The target was HypA, a hydrogenase maturation factor from Gammaproteobacteria: MHELSISLKTIDLVVEQAQKHHYRKVTKITLSVGVLSCIEPEALRTGLEMASRETIAQDAEVVIETLPAIAVCQGCRHQFAIENYQDSCPQCHSYQLTVQQGEELQVKHIEVE

The starting design was a 63-residue minibinder: MKNKYSIEEYEEDDYYIIVYVEEIEEKDKKGNIKKKLIITIIWSPKKNKEKAKKLIKKLIKKQ

The predicted pose of the binder on its target:
Amino acid sequence: MHELSISLKTIDLVVEQAQKHHYRKVTKITLSVGVLSCIEPEALRTGLEMASRETIAQDAEVVIETLPAIAVCQGCRHQFAIENYQDSCPQCHSYQLTVQQGEELQVKHIEVE
Amino acid sequence: MKNKYSIEEYEEDDYYIIVYVEEIEEKDKKGNIKKKLIITIIWSPKKNKEKAKKLIKKLIKKQ
């Protein structure tokens, strides 16, 4: 399961770093999911809850934000918000686009005790 | 003055993973100083590996 595998590794990394810095609890995890990441936010939330069980991240508040994807048209250089890889430039209707952001999953920060 | 940070890089399946860790200080709602651990983990498609490296370099420069 794609989101579960990501959740397990993410919790491992978060817990490892919190423990290295001598914290005893992770209370909040804030994430950004790119619109073009192919990651389903609620599946990620469920996977994170499952992965955090019996760790110092158990019961942490999970905040998931959606990051808009930004593309630049290769033809006319117009910059716009893109929602699907199949979208075209709204100015010149070209499909030759460069995606500048919105393809990643990012943990932005955590809160700890 | 300058926050201490670390960077670790991994590859797993179809992803390039960057872990950036920085401890910072922020004020809470009552105005008290509270430490916050910024863990930035970027799960980037491997095709975007060089873009992800550039993004992390920009984050470091903002310090």

The site on HypA consisted of a helix lying beside an exposed strand. The binder's third strand paired with that strand, with backbone hydrogen bonds from binder I41 to target V107 and from binder W43 to target L105. Side chains from the binder's sheet covered the target helix from I6 through L13 to H21.

All structures and outcomes described here were computed, and none was measured. Each step introduced mutations into the reference, the best binder design up to that point.

## Step 1: E12F+E23L

Binder E12, on the first strand, only grazed target K9, while E23, on the second, hydrogen-bonded to target Y23. The variant ranked about level with the reference and was not kept. F12 lay against target S5 and K9, and L23 had no lasting contact. Either the new packing offset the lost bond, or neither mattered much.

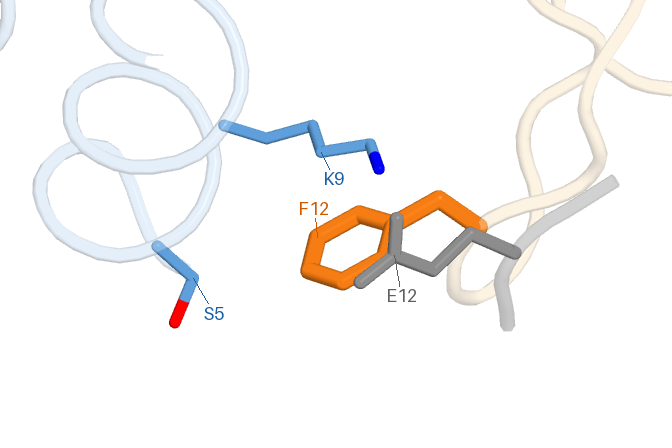
E12F is shown with the old side chain in gray, the new one in orange, and target S5 and K9 in blue. Dashes in these pictures mark polar contacts in a single prediction; only those that persist from model to model count as bonds in the text.

## Step 2: E8P+I39V+I42K+S44K

Binder E8 formed a salt bridge with target K20. On the third strand, I39 touched target Q17 and I110, I42 met target E104 and Q106, and S44 brushed target E104. This combination ranked far worse, and the complex could not be modelled reliably. Proline lacks a backbone amide hydrogen and may have disrupted the first strand, although its effect was not isolated.

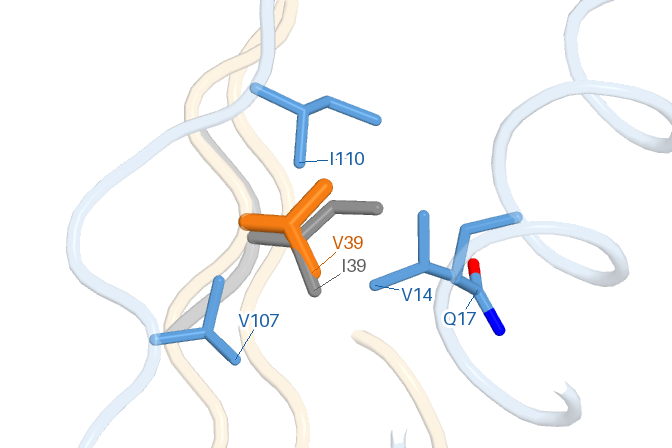
I39V is shown among target V14, Q17, V107 and I110.

## Step 3: I17L+K36Y+L37W+I39L

Binder L37 rested on target H21, and I39 on target Q17 and I110. I17 scarcely reached target L13, and K36 had no regular partner. The design ranked far worse, with no dependable placement on HypA. Tryptophan may have been too bulky at position 37, but any of the mutations could have contributed.

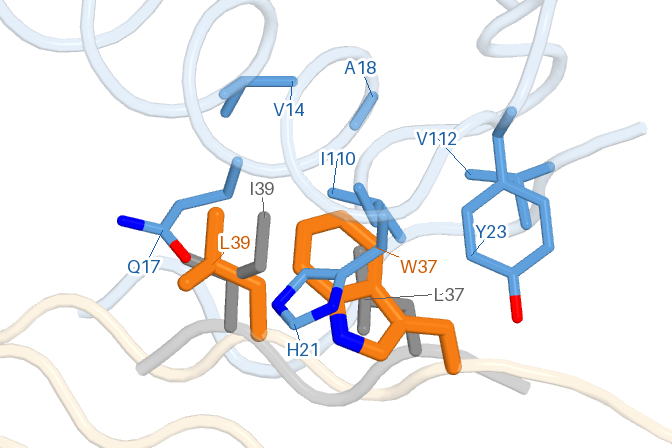
I39L and L37W appear with target Q17, H21, Y23, I110 and V112.

## Step 4: T40I+W43L

Binder T40 lay against target Q106. W43, further along the third strand, packed against target I6, K9 and L105 and hydrogen-bonded to target T10. The pair ranked worse. L43 retained the packing and backbone bond with target L105 but lost the helix contacts, and I40 only skimmed target V107 and K108. Leucine was probably too short to span the target's strand and helix.

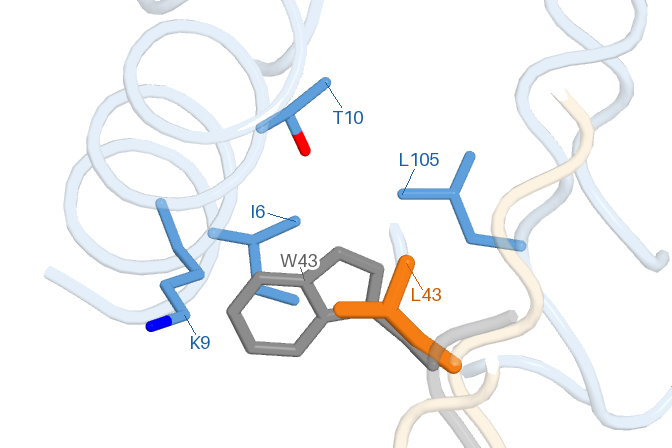
W43L is drawn with target I6, K9, T10 and L105.

## Step 5: E12F+K36R

Both binder residues were peripheral, with E12 just reaching target K9 and K36 making no persistent contact. The ranking was essentially unchanged, so the reference stood. F12 again packed against target K9, R36 grazed target Y23 and E111, and binder E8 gained a hydrogen bond to target Q17. These additions at the rim apparently counted for little.

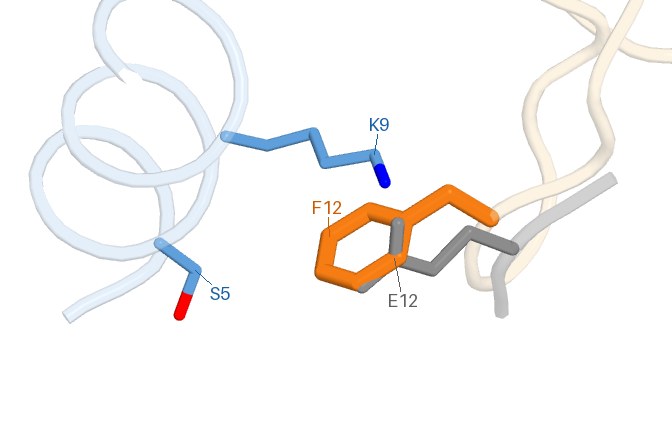
E12F is seen beside target S5 and K9.

## Step 6: E12R+I17R+E23D+S44P

Binder E23 supplied the hydrogen bond to target Y23, whereas E12, I17 and S44 lightly touched target K9, L13 and E104, respectively. The result ranked far worse and yielded no trustworthy model of the complex. A proline next to binder W43 could have distorted the strand pairing, and arginines near target K9 could have been repelled.

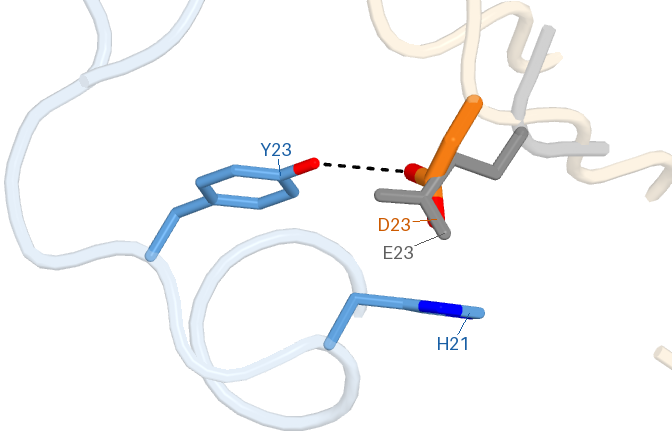
E23D is shown near target H21 and Y23.

## Step 7: V19N+I42F

Binder V19, on the second strand, covered target L13, and I42 lay across target E104 and Q106. The mutant ranked worse than the reference. F42 kept the same partners, but N19 made only glancing contact with target L13 and Q17. A short polar amide was probably a poor cover for that leucine, and new packing elsewhere, on target Y23 and E103, did not compensate.

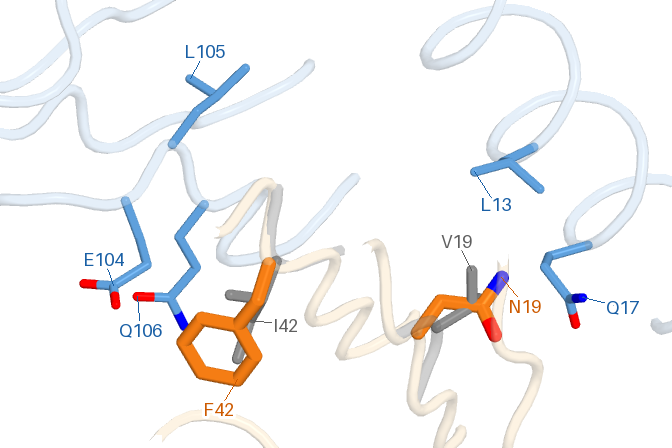
I42F and V19N appear with target L13, Q17, E104 and Q106.

## Step 8: I41V+S44H

Binder I41 sat centrally, against target L13 and V107, while S44 hardly touched target E104. Together the mutations ranked worse. V41 preserved both partners and the backbone bond, H44 packed against target E104, and binder L37 reached target V112. The contacts did not explain the decline, although the smaller valine may have filled the core less completely.

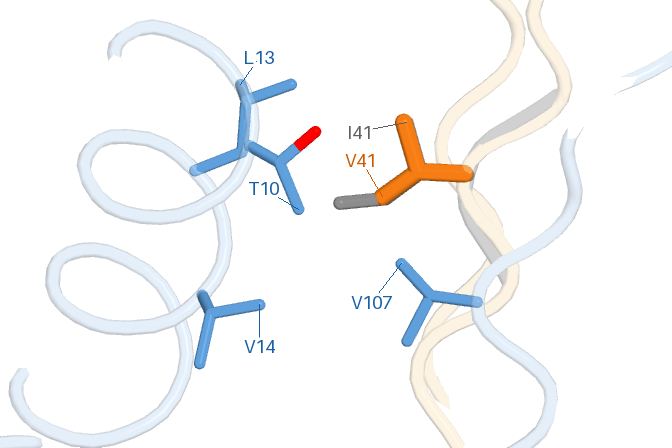
I41V is drawn among target T10, L13, V14 and V107.

## Step 9: I17L+I39L

Binder I17 lay at the edge of target L13, and I39 contacted target Q17 and I110. With leucine at both positions, the design ranked worse. L17 packed against target K9, and L39 added target V14 to its partners. However, binder Y10 and V19 lost target L13, and binder Y15 lost target I6. The altered branching may have shifted the sheet along the helix.

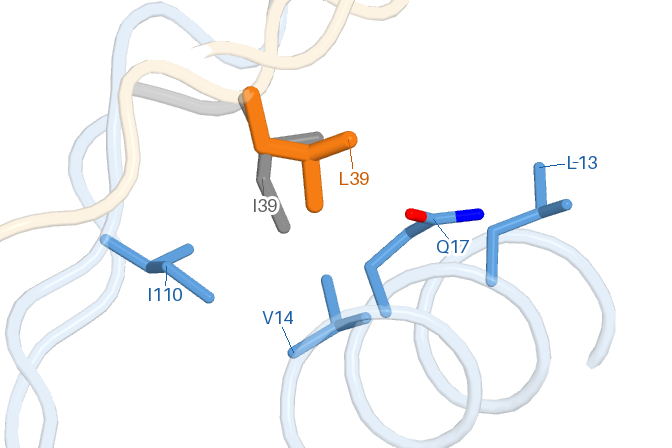
I39L is shown with target L13, V14, Q17 and I110.

## Step 10: V19K+W43Y

Binder V19 touched target L13, and W43 linked target L105 to target I6, K9 and T10. This variant ranked neither clearly better nor worse and was set aside. Y43 still packed against target I6 and L105 and hydrogen-bonded to target T10, suggesting that another polar aromatic residue could serve. K19 lay along target L13 and Q17 and formed a salt bridge with target E16, its long aliphatic stem probably standing in for valine.

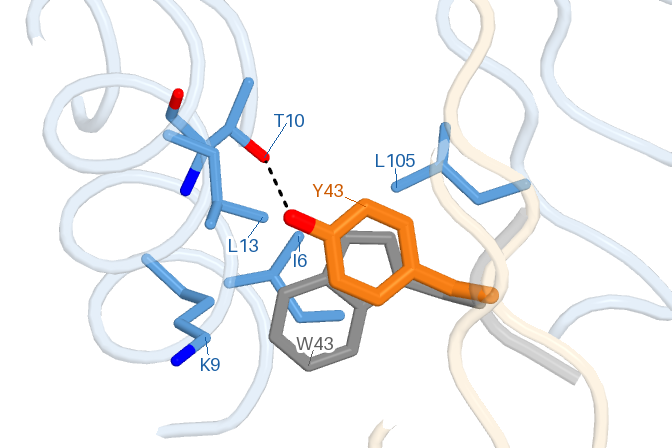
W43Y appears with target I6, K9, T10, L13 and L105.

## Step 11: E23F+I41H

Binder E23 was hydrogen-bonded to target Y23, and I41 was packed against target L13 and V107. The substituted design ranked worse. F23 only brushed target H21. H41 maintained the old contacts, but binder W43 lost its hydrogen bond to target T10. A polar ring may have fitted poorly in the hydrophobic center and disturbed its neighbor.

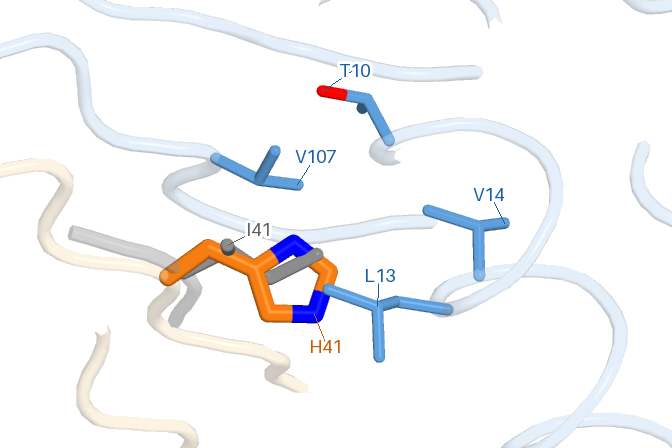
I41H is seen among target T10, L13, V14 and V107.

## Step 12: Y10L+I39V

Binder Y10, on the first strand, rested on target L13, and I39 on target Q17 and I110. The pair ranked better and became the reference. L10 still covered target L13, while V39 kept target I110 and released Q17. No added contact accounted for the gain. Smaller hydrophobic side chains may have let the sheet settle more comfortably, with valine preserving the branching that suits a strand. The result also suggested that I39V alone had not caused the decline in step 2.

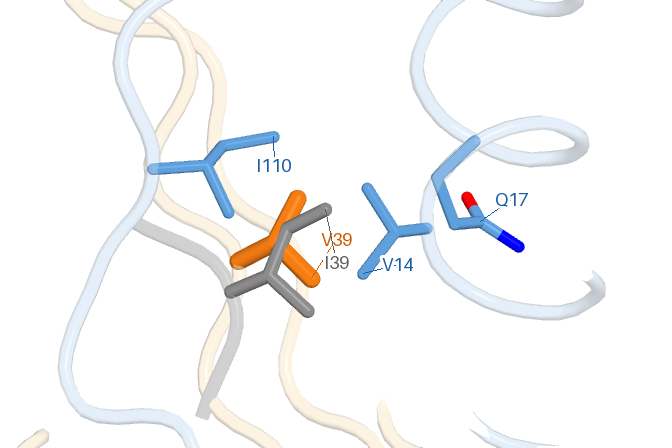
I39V is drawn beside target V14, Q17 and I110.

## Step 13: T40Y+I56L

In the new reference, binder T40 touched target Q106 and hydrogen-bonded to the backbone of target K108. I56, in the binder's helix, had no stable target contact. The design ranked better, and both mutations were carried forward. Y40 lay against target K108, and binder L55 now met target E104 and Q106, while binder I42 lost Q106. Recruiting the binder's helix may have helped, but neither mutation could be credited separately.

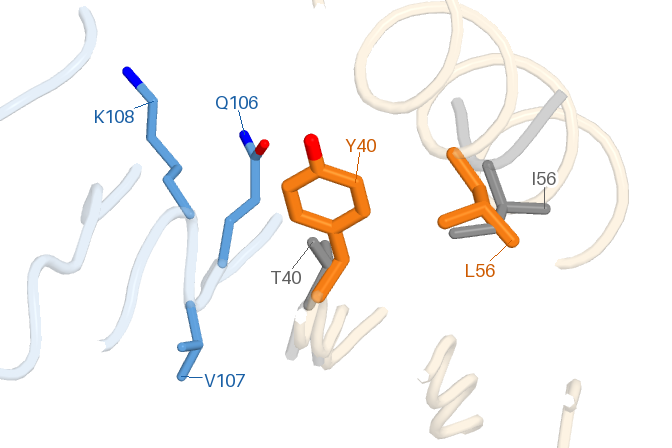
T40Y and I56L are shown with target Q106, V107 and K108.

## Step 14: L37K+Y40F

Binder L37 now nestled among target H21, Y23 and V112, and Y40 contacted target K108. This variant ranked far worse. F40 kept its partner, while K37 hydrogen-bonded to target H21 and the backbone of target Q17 but lost target V112. Binder E23 also lost its bond to target Y23, and binder E8 approached the like-charged target E16. Placing a charge in a largely hydrophobic pocket probably cost more than the new bonds returned.

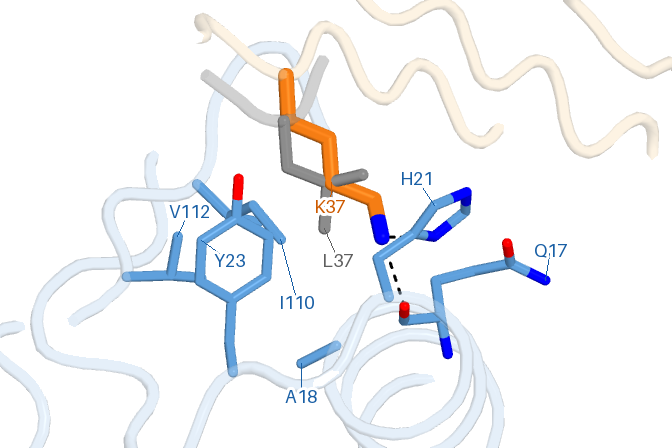
L37K appears among target Q17, H21, Y23 and V112.

## Step 15: I17V+K36R+L37A+L59T

Binder L37 filled the pocket formed by target H21, Y23 and V112. The others made marginal contacts: I17 with target K9 and L13, K36 with target Y23, and L59 with target Q106. The combination ranked far worse, leaving the binder's position uncertain. Alanine would have left the pocket mostly empty, a plausible cause that was not isolated.

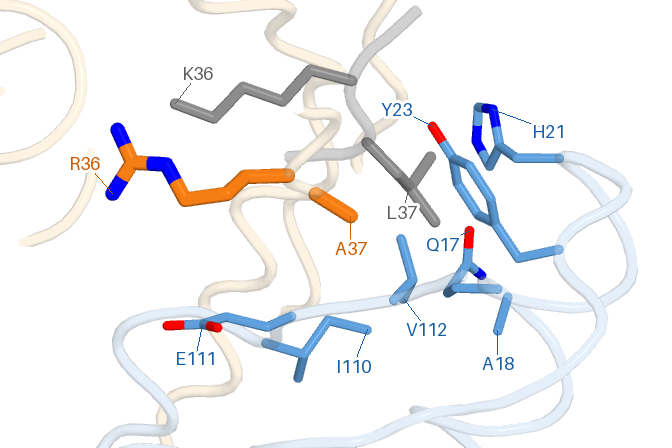
L37A and K36R are drawn with target H21, Y23, E111 and V112.

## Step 16: E12D+V19A+V21R+L37F

Binder V19 and V21 lay on target L13 and Q17, respectively, E12 grazed target K9, and L37 occupied its pocket beside target H21. These mutations ranked far worse, and no reliable arrangement of the complex emerged. Alanine may have uncovered target L13, while arginine and phenylalanine may have crowded the end of the target helix.

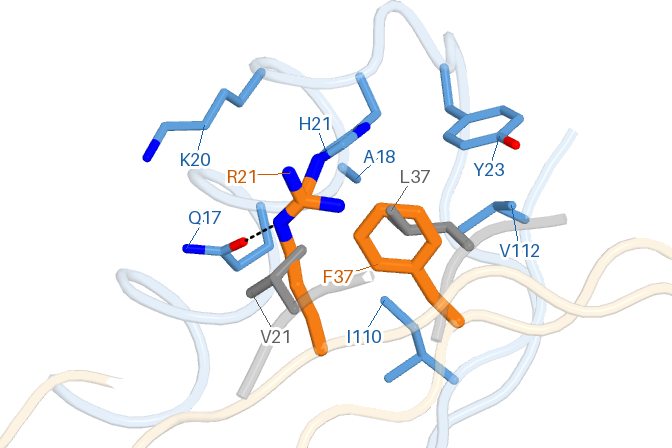
L37F and V21R are shown near target Q17, K20, H21, Y23 and V112.

## Step 17: V21T+E23L+Y40I+P45K

Binder V21 contacted target Q17, and E23 touched target H21 while hydrogen-bonding to target Y23. Y40 rested on target K108, and P45 just reached target E103. The variant ranked better and replaced the reference. T21 kept its packing and added a hydrogen bond to target Q17, which binder V19 now touched too. L23 stayed against target H21, I40 skimmed target V107 and K108, and K45 had no lasting partner. Threonine, shaped like valine but carrying a hydroxyl, plausibly suited the glutamine, though its share of the gain was unknown. The improvement came despite binder E8 moving close to target E16.

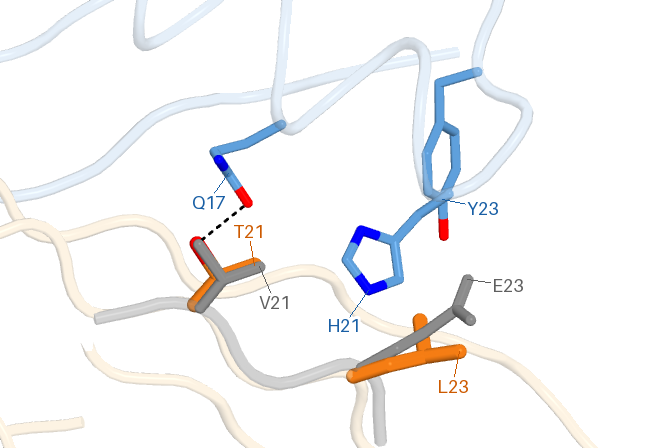
V21T and E23L appear with target Q17, H21 and Y23.

## Step 18: Y15T+L23K+K35M+L59I

Binder Y15 packed against target I6, and L23 against target H21. K35 and L59 lightly touched target Y23 and Q106, respectively. The design ranked far worse and was discarded. T15 made no steady contact, K23 lay on target H21 and Y23, and M35 and I59 remained marginal. Binder L55 lost target Q106. Removing the aromatic cover from target I6 may have outweighed the gains elsewhere, including a salt bridge between binder E8 and target K20.

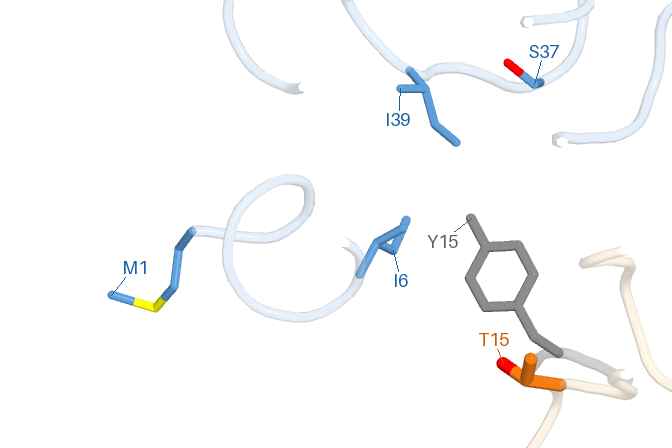
Y15T is shown with target M1, I6, S37 and I39.

## The final design

The best design came from step 17: MKNKYSIEELEEDDYYIIVYTELIEEKDKKGNIKKKLIVIIIWSKKKNKEKAKKLLKKLIKKQ

It carried Y10L+V21T+E23L+I39V+T40I+P45K+I56L, accumulated in steps 12, 13 and 17. It ranked far better than the starting design, and its interface was predicted with confidence.

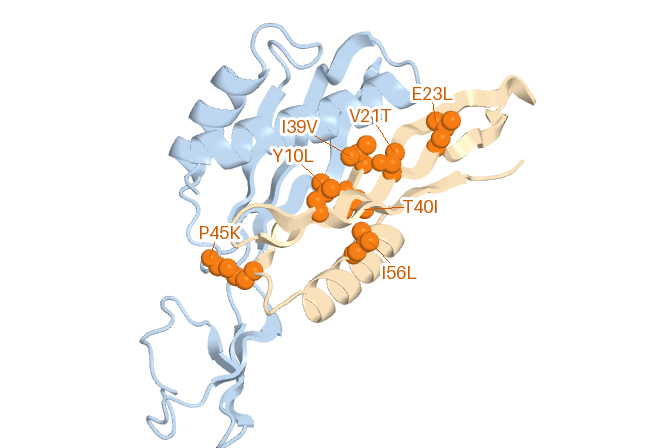
The final complex is shown with the target in pale blue, the binder in pale orange, and side chains that differ from the start as orange spheres.

## What the predictions favored

The predictions favored a binder that paired its third strand with target L105 and V107 and covered the adjacent helix with closely fitted side chains. Because mutations always came in groups, the preferences at individual positions remained inferences.

Binder positions 37, 39, 41 and 43 carried the core. Position 37 favored leucine against target H21, Y23 and V112, and every design with a larger, smaller or charged replacement ranked far worse. Position 39 suited a beta-branched residue against target I110, with valine in the best design. Position 41 favored isoleucine over valine or histidine against target L13 and V107. Position 43 called for tryptophan or tyrosine, able to reach target I6 and hydrogen-bond to target T10.

Around this core, the favored binder had aliphatic packing on target L13 from positions 10 and 19, tyrosine at 15 against target I6, and threonine at 21 against target Q17. Its helix added contacts from K51 to target V99 and E103 and from L55 to target E104 and Q106. Binder positions 12, 23 and 40 appeared more tolerant. The predictions argued against introducing proline into the strands, shrinking the side chains that covered target I6, or trading hydrophobic fit in the core for extra polar or peripheral contacts.